# A nanobody against a cyanobacterial S4 domain protein

The starting design is a nanobody of 122 residues, set against an RNA-binding S4 domain-containing protein from Cyanophyceae. All structures and outcomes here are computed predictions, untested by experiment.

Target sequence: MTPQDNSEKILPKTVPDTSQDSSIKLDQFLKWAGAVQTGGEAKLLIQSGEVKVNGKMETRRGRKLLEGDRISVMGERFIVKLAELKSET

Starting nanobody: QVQLVESGGGLVQAGGSLRLSCAASGSSISNYVIGWYRQAPGKQRELVAVIFSDGRTRYADSVEGRSTISSDNAKNTVYLQLSSLKPEDTAVYYCNAVADEPGPGGDYPDYWGQGTQVTVSS

Backbone model:
Amino acid sequence: MTPQDNSEKILPKTVPDTSQDSSIKLDQFLKWAGAVQTGGEAKLLIQSGEVKVNGKMETRRGRKLLEGDRISVMGERFIVKLAELKSET
Amino acid sequence: QVQLVESGGGLVQAGGSLRLSCAASGSSISNYVIGWYRQAPGKQRELVAVIFSDGRTRYADSVEGRSTISSDNAKNTVYLQLSSLKPEDTAVYYCNAVADEPGPGGDYPDYWGQGTQVTVSS
């Protein structure tokens, strides 16, 4: 049961940029999730083809990630969990 | 800005070894993540190895076990040691440095060397 486990990654709170859309760009996610320490590292890994989104290579740093997207990088796997008020339909 | 110059390429027989160097000037390599890439004729450029600014390394599957990336901050140089070379390793090898910090406008500047040719004969 994953809901009781605090190991899940949560999208940075409300203001990663001004566009506010309950989404996160791939390069921002890699930094937030701790897969890289810097934006330069994210740029290198993404543009070199070392990152997959939903099993497909993704080379765009600005790829918009959605709830439930699966990210693979450097042998690590992540599932995108967007911060939300998910109390009702 | 950083300038990168690769060296150490050449003609080598299959099974041989080469050490490629990426000498940097104008800035310290400790401020960059450094990748080695290669491009064979008619193929897309591909990552070979990367060294992160914290010293972690990563290798492409095609060269894992046959290559080592390392750095020497005192000489401002990154090395790629290639061993057990195969004809399919024939390519121009490039080093690439991506700044850890954003530049003006928020992008992470990246810099490429001119490349060094590695030719592996059978």

Numbering runs sequentially along each chain, rather than by an antibody scheme. The nanobody sits mainly on a target helix running from G39 to S48. Its V33 (CDR1), V50 and F52 (CDR2) and V98 (CDR3) cover the middle, around the target's E41, L44 and L45, while framework residues Y37 and L47 meet the target's S48. Salt bridges link the binder's R56 to target E41, R58 to target E50, D107 to target K43 and R61, and D110 to target K43.

Each candidate makes one or two swaps in the binder and is compared with the parent sequence, meaning the best design up to that point.

## CDR2 and CDR3 around the target's E41

Suppose someone swaps in F52W, in CDR2. Is that an upgrade for binding?

Prediction: No, a large downgrade. The parent's phenylalanine lies against the target's E41 and L45, but with tryptophan no reliable complex emerges. The larger double ring may not fit the same space.

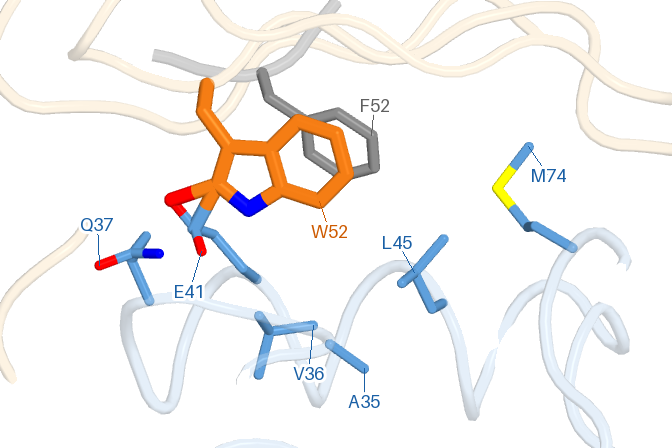
F52W beside target E41, L45 and M74, with the old side chain gray, the new one orange and target residues blue. These views use one predicted model apiece and draw its polar contacts as dashes; only those that persist from model to model count as bonds in the text.

What does D100L, in CDR3, do to complex formation with the target?

Prediction: Complex formation is favored. The aspartate hydrogen-bonds to the target's T38 but brings a negative charge close to target E41. Leucine rests against both residues and bonds to T38 through the backbone, so it probably replaces repulsion with useful packing. The binder's S53 gains a backbone hydrogen bond to E41, while R56 loses its salt bridge there. This candidate becomes the parent sequence.

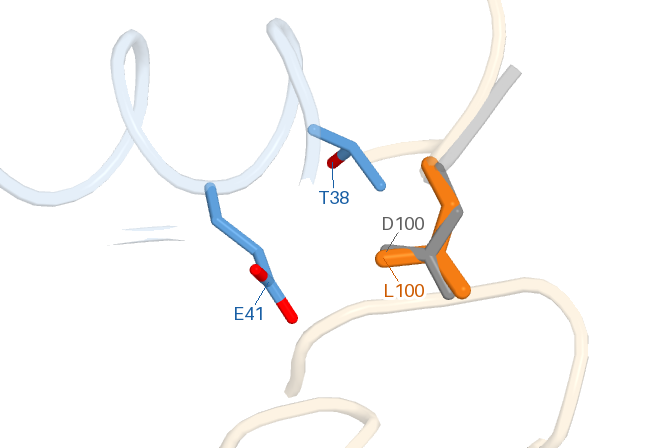
D100L with target T38 and E41.

Does pairing S53G in CDR2 with E101Y in CDR3 strengthen binding to the target?

Prediction: Yes, it strengthens binding. Glycine gives up serine's side-chain hydrogen bond to target E41 but keeps the backbone one. Tyrosine leans on target T38, where glutamate had no lasting contact, and the binder's L100 gains a backbone-to-backbone hydrogen bond with target G40. Closer packing and one less acid near E41 could both help, though neither swap is tested alone. Both join the parent sequence.

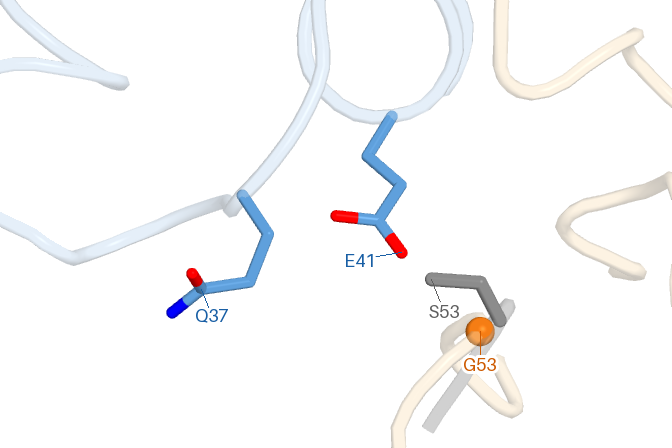
S53G with target Q37 and E41.

## CDR3 along the target's K43, and the neighboring loops

Would swapping in V98I, in CDR3, be an upgrade for binding?

Prediction: No, more of a wash. Isoleucine covers the target's G40, K43 and L44 just as valine does. The binder's Y108 gains packing against K43, while D110 loses its salt bridge to it. The extra carbon seems tolerated but unneeded, and valine stays.

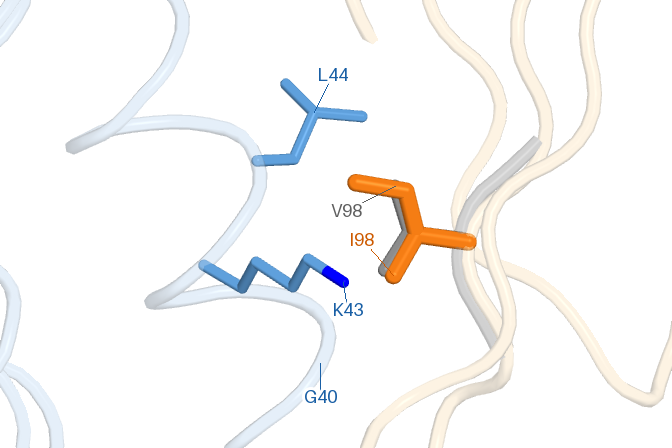
V98I with target G40, K43 and L44.

How does D110E, also in CDR3, affect complex formation?

Prediction: Complex formation is about unaffected. Aspartate forms a salt bridge with target K43, whereas the longer glutamate only grazes K43 and target Q47. The binder's Y108 picks up packing on K43, which may compensate, and R58 slips off target E76, a partner it has acquired since the start. The parent sequence is unchanged.

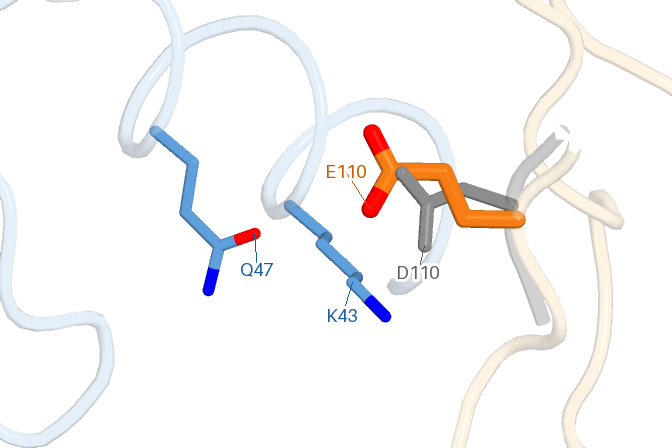
D110E with target K43 and Q47.

Do F52I in CDR2 and D107Q in CDR3 together strengthen binding?

Prediction: No, binding gets much weaker, and no dependable pose is found. The swaps remove the binder's aromatic ring from target E41 and L45, and the charge that pairs with target K43 and R61. This candidate alone cannot show which loss matters more.

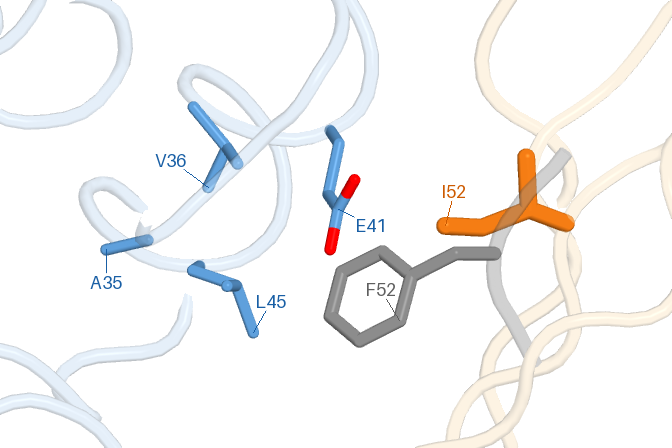
F52I with target A35, V36, E41 and L45.

Suppose G35D goes into CDR1. Is that an upgrade for binding?

Prediction: No, a steep downgrade. The glycine just brushes the target's L44, and the aspartate version has no convincing placement on the target. A charged side chain beside that leucine probably lacks both room and water.

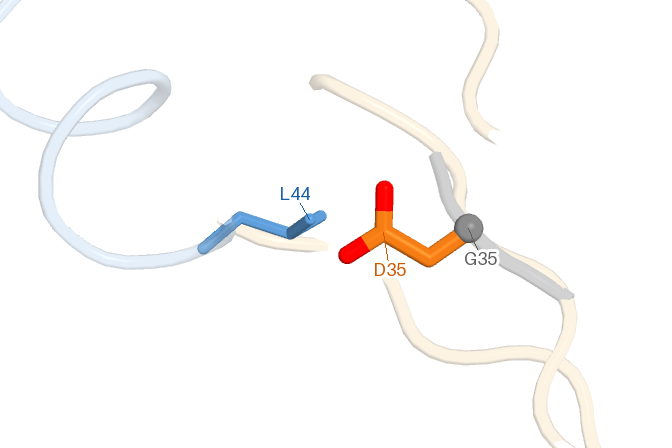
G35D near target L44, with the variant laid onto the earlier design's pose.

What happens to complex formation with G53L in CDR2 and Y108I in CDR3?

Prediction: Complex formation is strongly disfavored. Leucine keeps the backbone hydrogen bond to target E41. Isoleucine keeps tyrosine's contacts with target G39 and G40 and its backbone bond to K43, and adds packing on K43 and R61. However, the binder's D107 loses its salt bridges to those basic residues, and R58 loses packing on target E76. The swaps may shift their loops, but their effects cannot be separated.

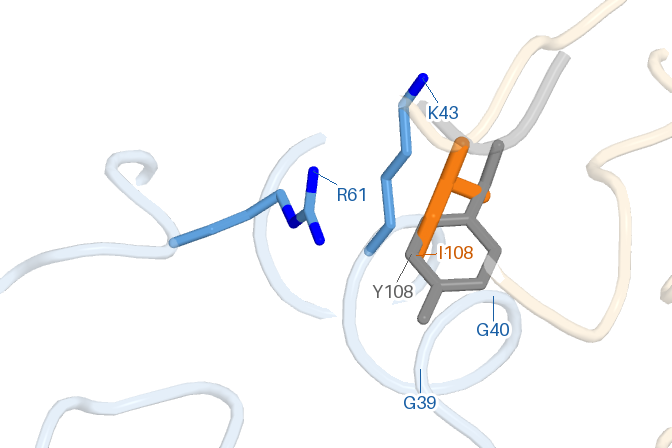
Y108I with target G39, G40, K43 and R61.

Does Y108P on its own strengthen binding?

Prediction: No, binding stays about the same. Proline packs against target G40 and K43 instead of G39 and G40, and the backbone hydrogen bond to K43 survives. The aromatic ring therefore looks dispensable. That casts some suspicion on G53L in the previous candidate, although proline and isoleucine need not behave alike. Tyrosine stays.

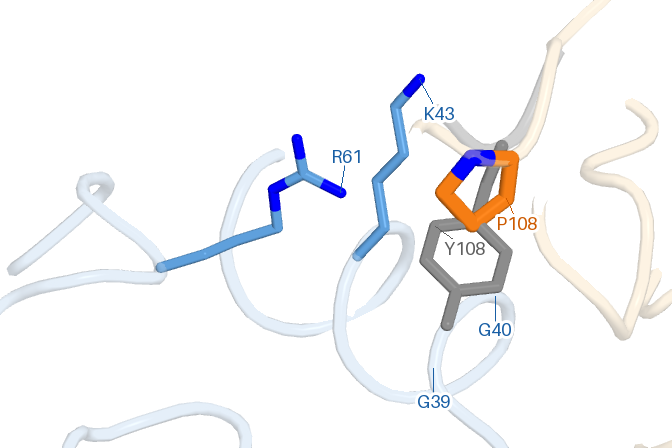
Y108P with target G39, G40, K43 and R61.

If someone swaps in D110L, is binding upgraded?

Prediction: No, it is roughly a wash. The salt bridge to target K43 goes, leucine makes only glancing contact with K43 and target Q47, and the binder's Y108 again settles against K43. Glutamate and leucine give the same result, suggesting that this position needs no charge. The parent sequence keeps its aspartate.

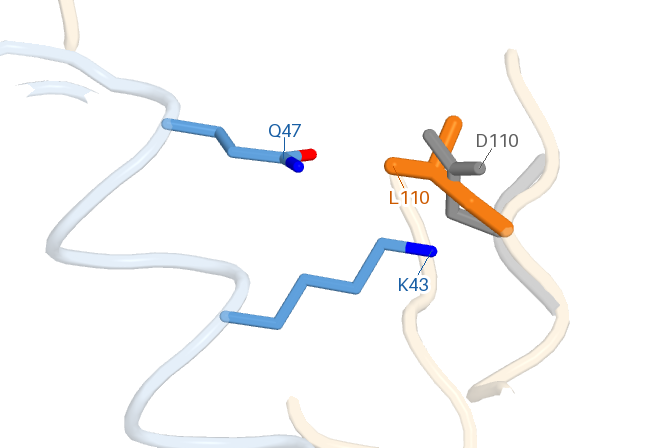
D110L with target K43 and Q47.

## The center of the interface and its edges

What do R58N in CDR2 and N96D in CDR3 do to complex formation?

Prediction: Complex formation is heavily disfavored. Arginine lies against target M74 and E76 and forms a salt bridge with E76. Asparagine keeps M74 but hydrogen-bonds to target E50 instead. The binder's F52 gains contact with M74, while its L47 leaves target L44 and M74. At binder position 96, a light touch on L44 disappears. Either the lost salt bridge or the new charge near that leucine could be responsible.

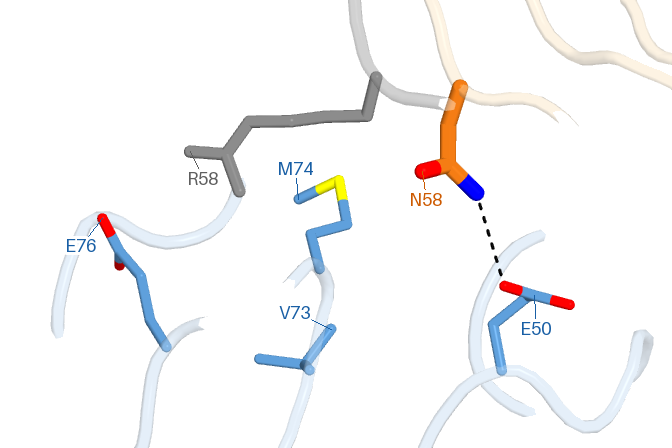
R58N with target E50, V73, M74 and E76.

Does V98E, in CDR3, strengthen binding to the target?

Prediction: No, binding is far weaker, with no trustworthy pose. Pairing with the target's K43 might seem possible, but valine also covers target G40 and L44. Given that isoleucine is tolerated, this spot appears to need a nonpolar side chain.

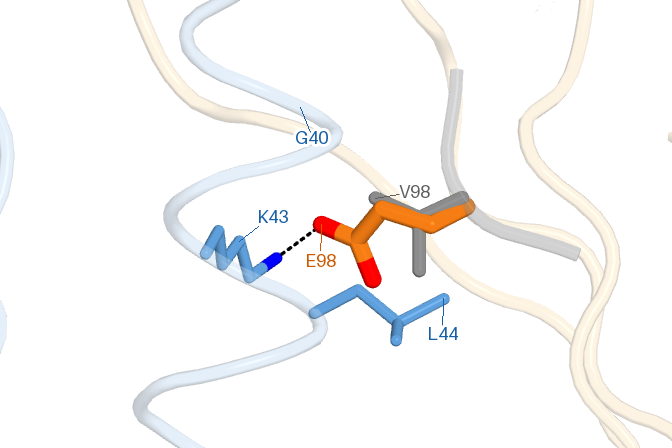
V98E with target G40, K43 and L44.

Would L100V, in CDR3, be an upgrade for binding?

Prediction: No, a major downgrade. Valine still touches target T38, but loses leucine's packing on E41 and the backbone hydrogen bonds to T38 and G40. Farther off, the binder's D54 gains a hydrogen bond to target Q37, its L47 leaves target M74 and its R58 leaves target E76. Being nonpolar is apparently not enough: valine is shorter and branches next to the backbone, which may alter how the loop sits.

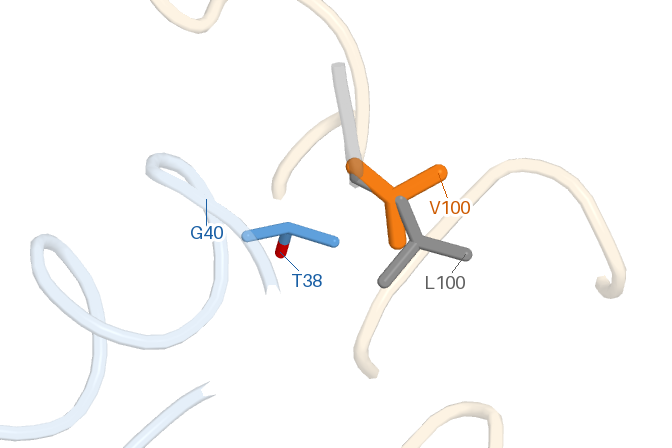
L100V with target T38 and G40, the old binder laid onto the new pose.

How does complex formation respond to R58H, in CDR2?

Prediction: Complex formation is favored. Histidine gives up arginine's salt bridge to target E76, hydrogen-bonds to target E50, and packs against E50 and M74. The binder's F52 also reaches M74, while its L47 leaves target L44 and M74. A compact polar ring seems to suit this edge. Asparagine makes much the same changes, so the earlier pair may suffer from N96D or from lacking the ring's packing on E50. R58H joins the parent sequence.

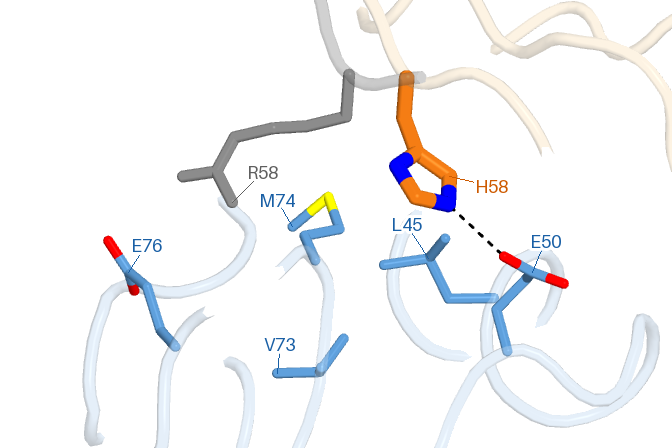
R58H with target L45, E50, M74 and E76.

Is binding strengthened by G35R in CDR1 together with D110G in CDR3?

Prediction: No, binding weakens sharply, and no credible complex forms. Arginine puts a long, charged side chain where glycine skims target L44, and D110G removes a salt bridge to target K43. Since position 110 tolerates other swaps, G35R is the likelier cause, though glycine could also loosen CDR3.

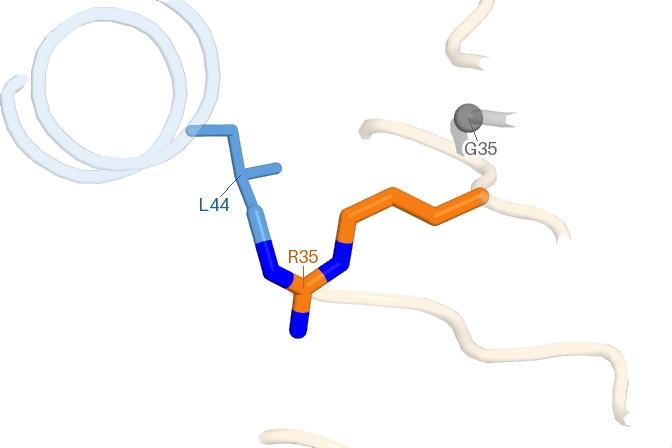
G35R near target L44.

Suppose someone swaps in D107Q alone. Is that an upgrade for binding?

Prediction: No, more of a wash. Aspartate's salt bridges to target K43 and R61 vanish, and glutamine finds no stable partner. These bridges seem to add little, perhaps because water competes for the charges. This points to F52I as the main problem in the earlier pair, although the parent sequence has since changed. D107 stays.

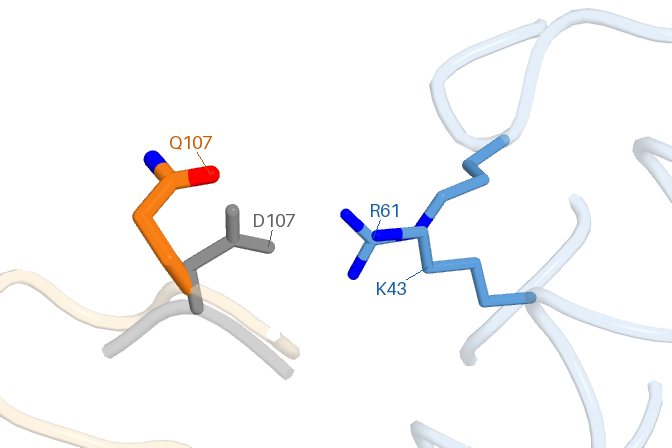
D107Q with target K43 and R61.

## CDR1 over the target's L44

What does G35E do to complex formation?

Prediction: Complex formation is strongly disfavored. Where glycine hardly meets the target, glutamate presses on its L44 and hydrogen-bonds to its S48. Yet the binder's Y37 loses packing on S48, and V98 loses packing on target K43. The new side chain probably makes its contacts by displacing its neighbors. Every replacement tried here is both larger and charged, so either property could be the problem.

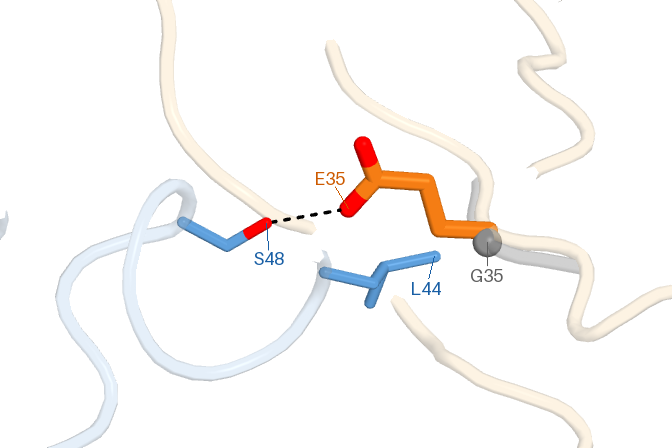
G35E with target L44 and S48.

Does V33G strengthen binding?

Prediction: No, binding gets much weaker. Valine packs against target E41 and L44, while glycine retains only a faint contact with L44. The binder's D54 also ends up near the like charge of E41. Removing the side chain probably leaves a gap in the middle of the interface.

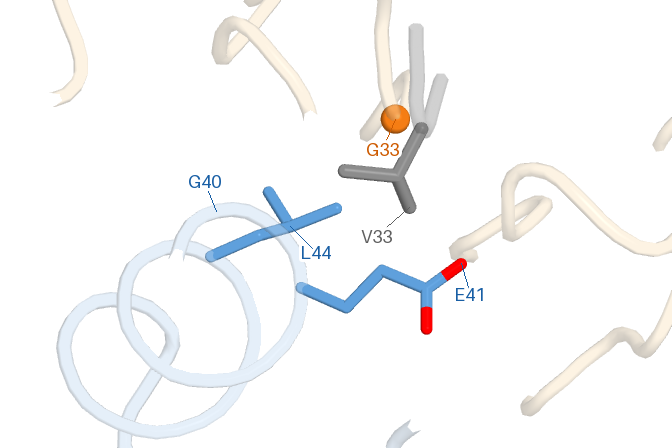
V33G with target G40, E41 and L44.

Would V33G combined with V98R, in CDR3, be an upgrade for binding?

Prediction: No, a large downgrade. Glycine again loses most of valine's packing, and the binder's D54 again nears target E41. Arginine lies along target K43 and L44 and hydrogen-bonds to target Q47, but leaves G40 and puts a positive charge beside K43. Amid other shifts, the binder's G53 loses its hydrogen bond to E41, and R56 its bond to the backbone of target A35. V33G is already costly alone, so this shows only that arginine does not rescue it.

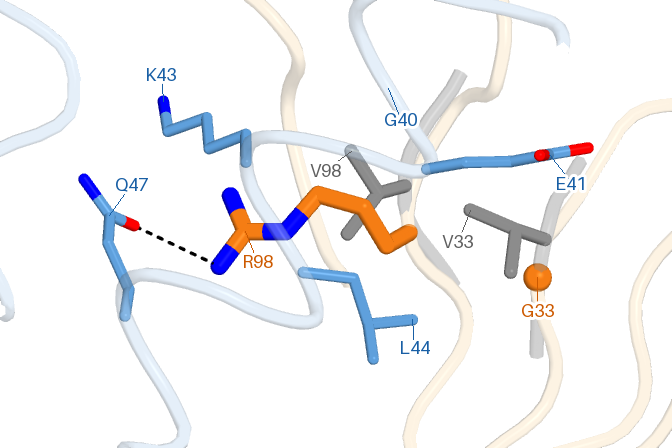
V98R and V33G with target G40, E41, K43, L44 and Q47.

## What this target wants from a binder

The best design carries S53G, R58H, D100L and E101Y. It is predicted to bind far better than the starting nanobody, with a confidently modelled interface.

Final sequence: QVQLVESGGGLVQAGGSLRLSCAASGSSISNYVIGWYRQAPGKQRELVAVIFGDGRTHYADSVEGRSTISSDNAKNTVYLQLSSLKPEDTAVYYCNAVALYPGPGGDYPDYWGQGTQVTVSS

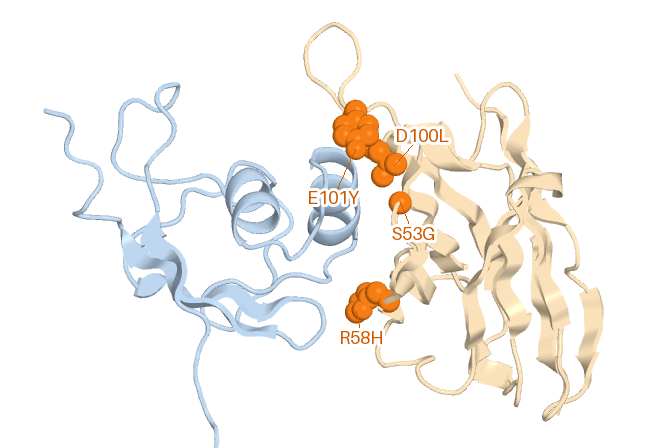
The whole final complex, with the target pale blue, the binder pale orange and the side chains that differ from the start as orange spheres.

The predictions favor a close-fitting nonpolar center over the target's G40, E41, L44 and L45. On the binder, that means valine at 33, phenylalanine at 52, valine or isoleucine at 98, and glycine at 35.

Near the target's T38 and E41, they favor leucine at binder position 100, which combines packing with backbone hydrogen bonds, along with G53 and Y101 as a pair. At the other edge, they favor histidine at binder position 58, against the target's E50 and M74.

The binder's rim beside target K43 and R61 is more forgiving. The salt bridge partners at 107 and 110 can each be replaced with little predicted change, and 108 accepts proline with its backbone hydrogen bond intact.

The predictions argue against charged side chains at binder positions 35 and 98, aspartate or valine at 100, tryptophan and probably isoleucine at 52, and removing the side chain at 33. Overall, they reward a snug fit along the target's helix more than salt bridges around it.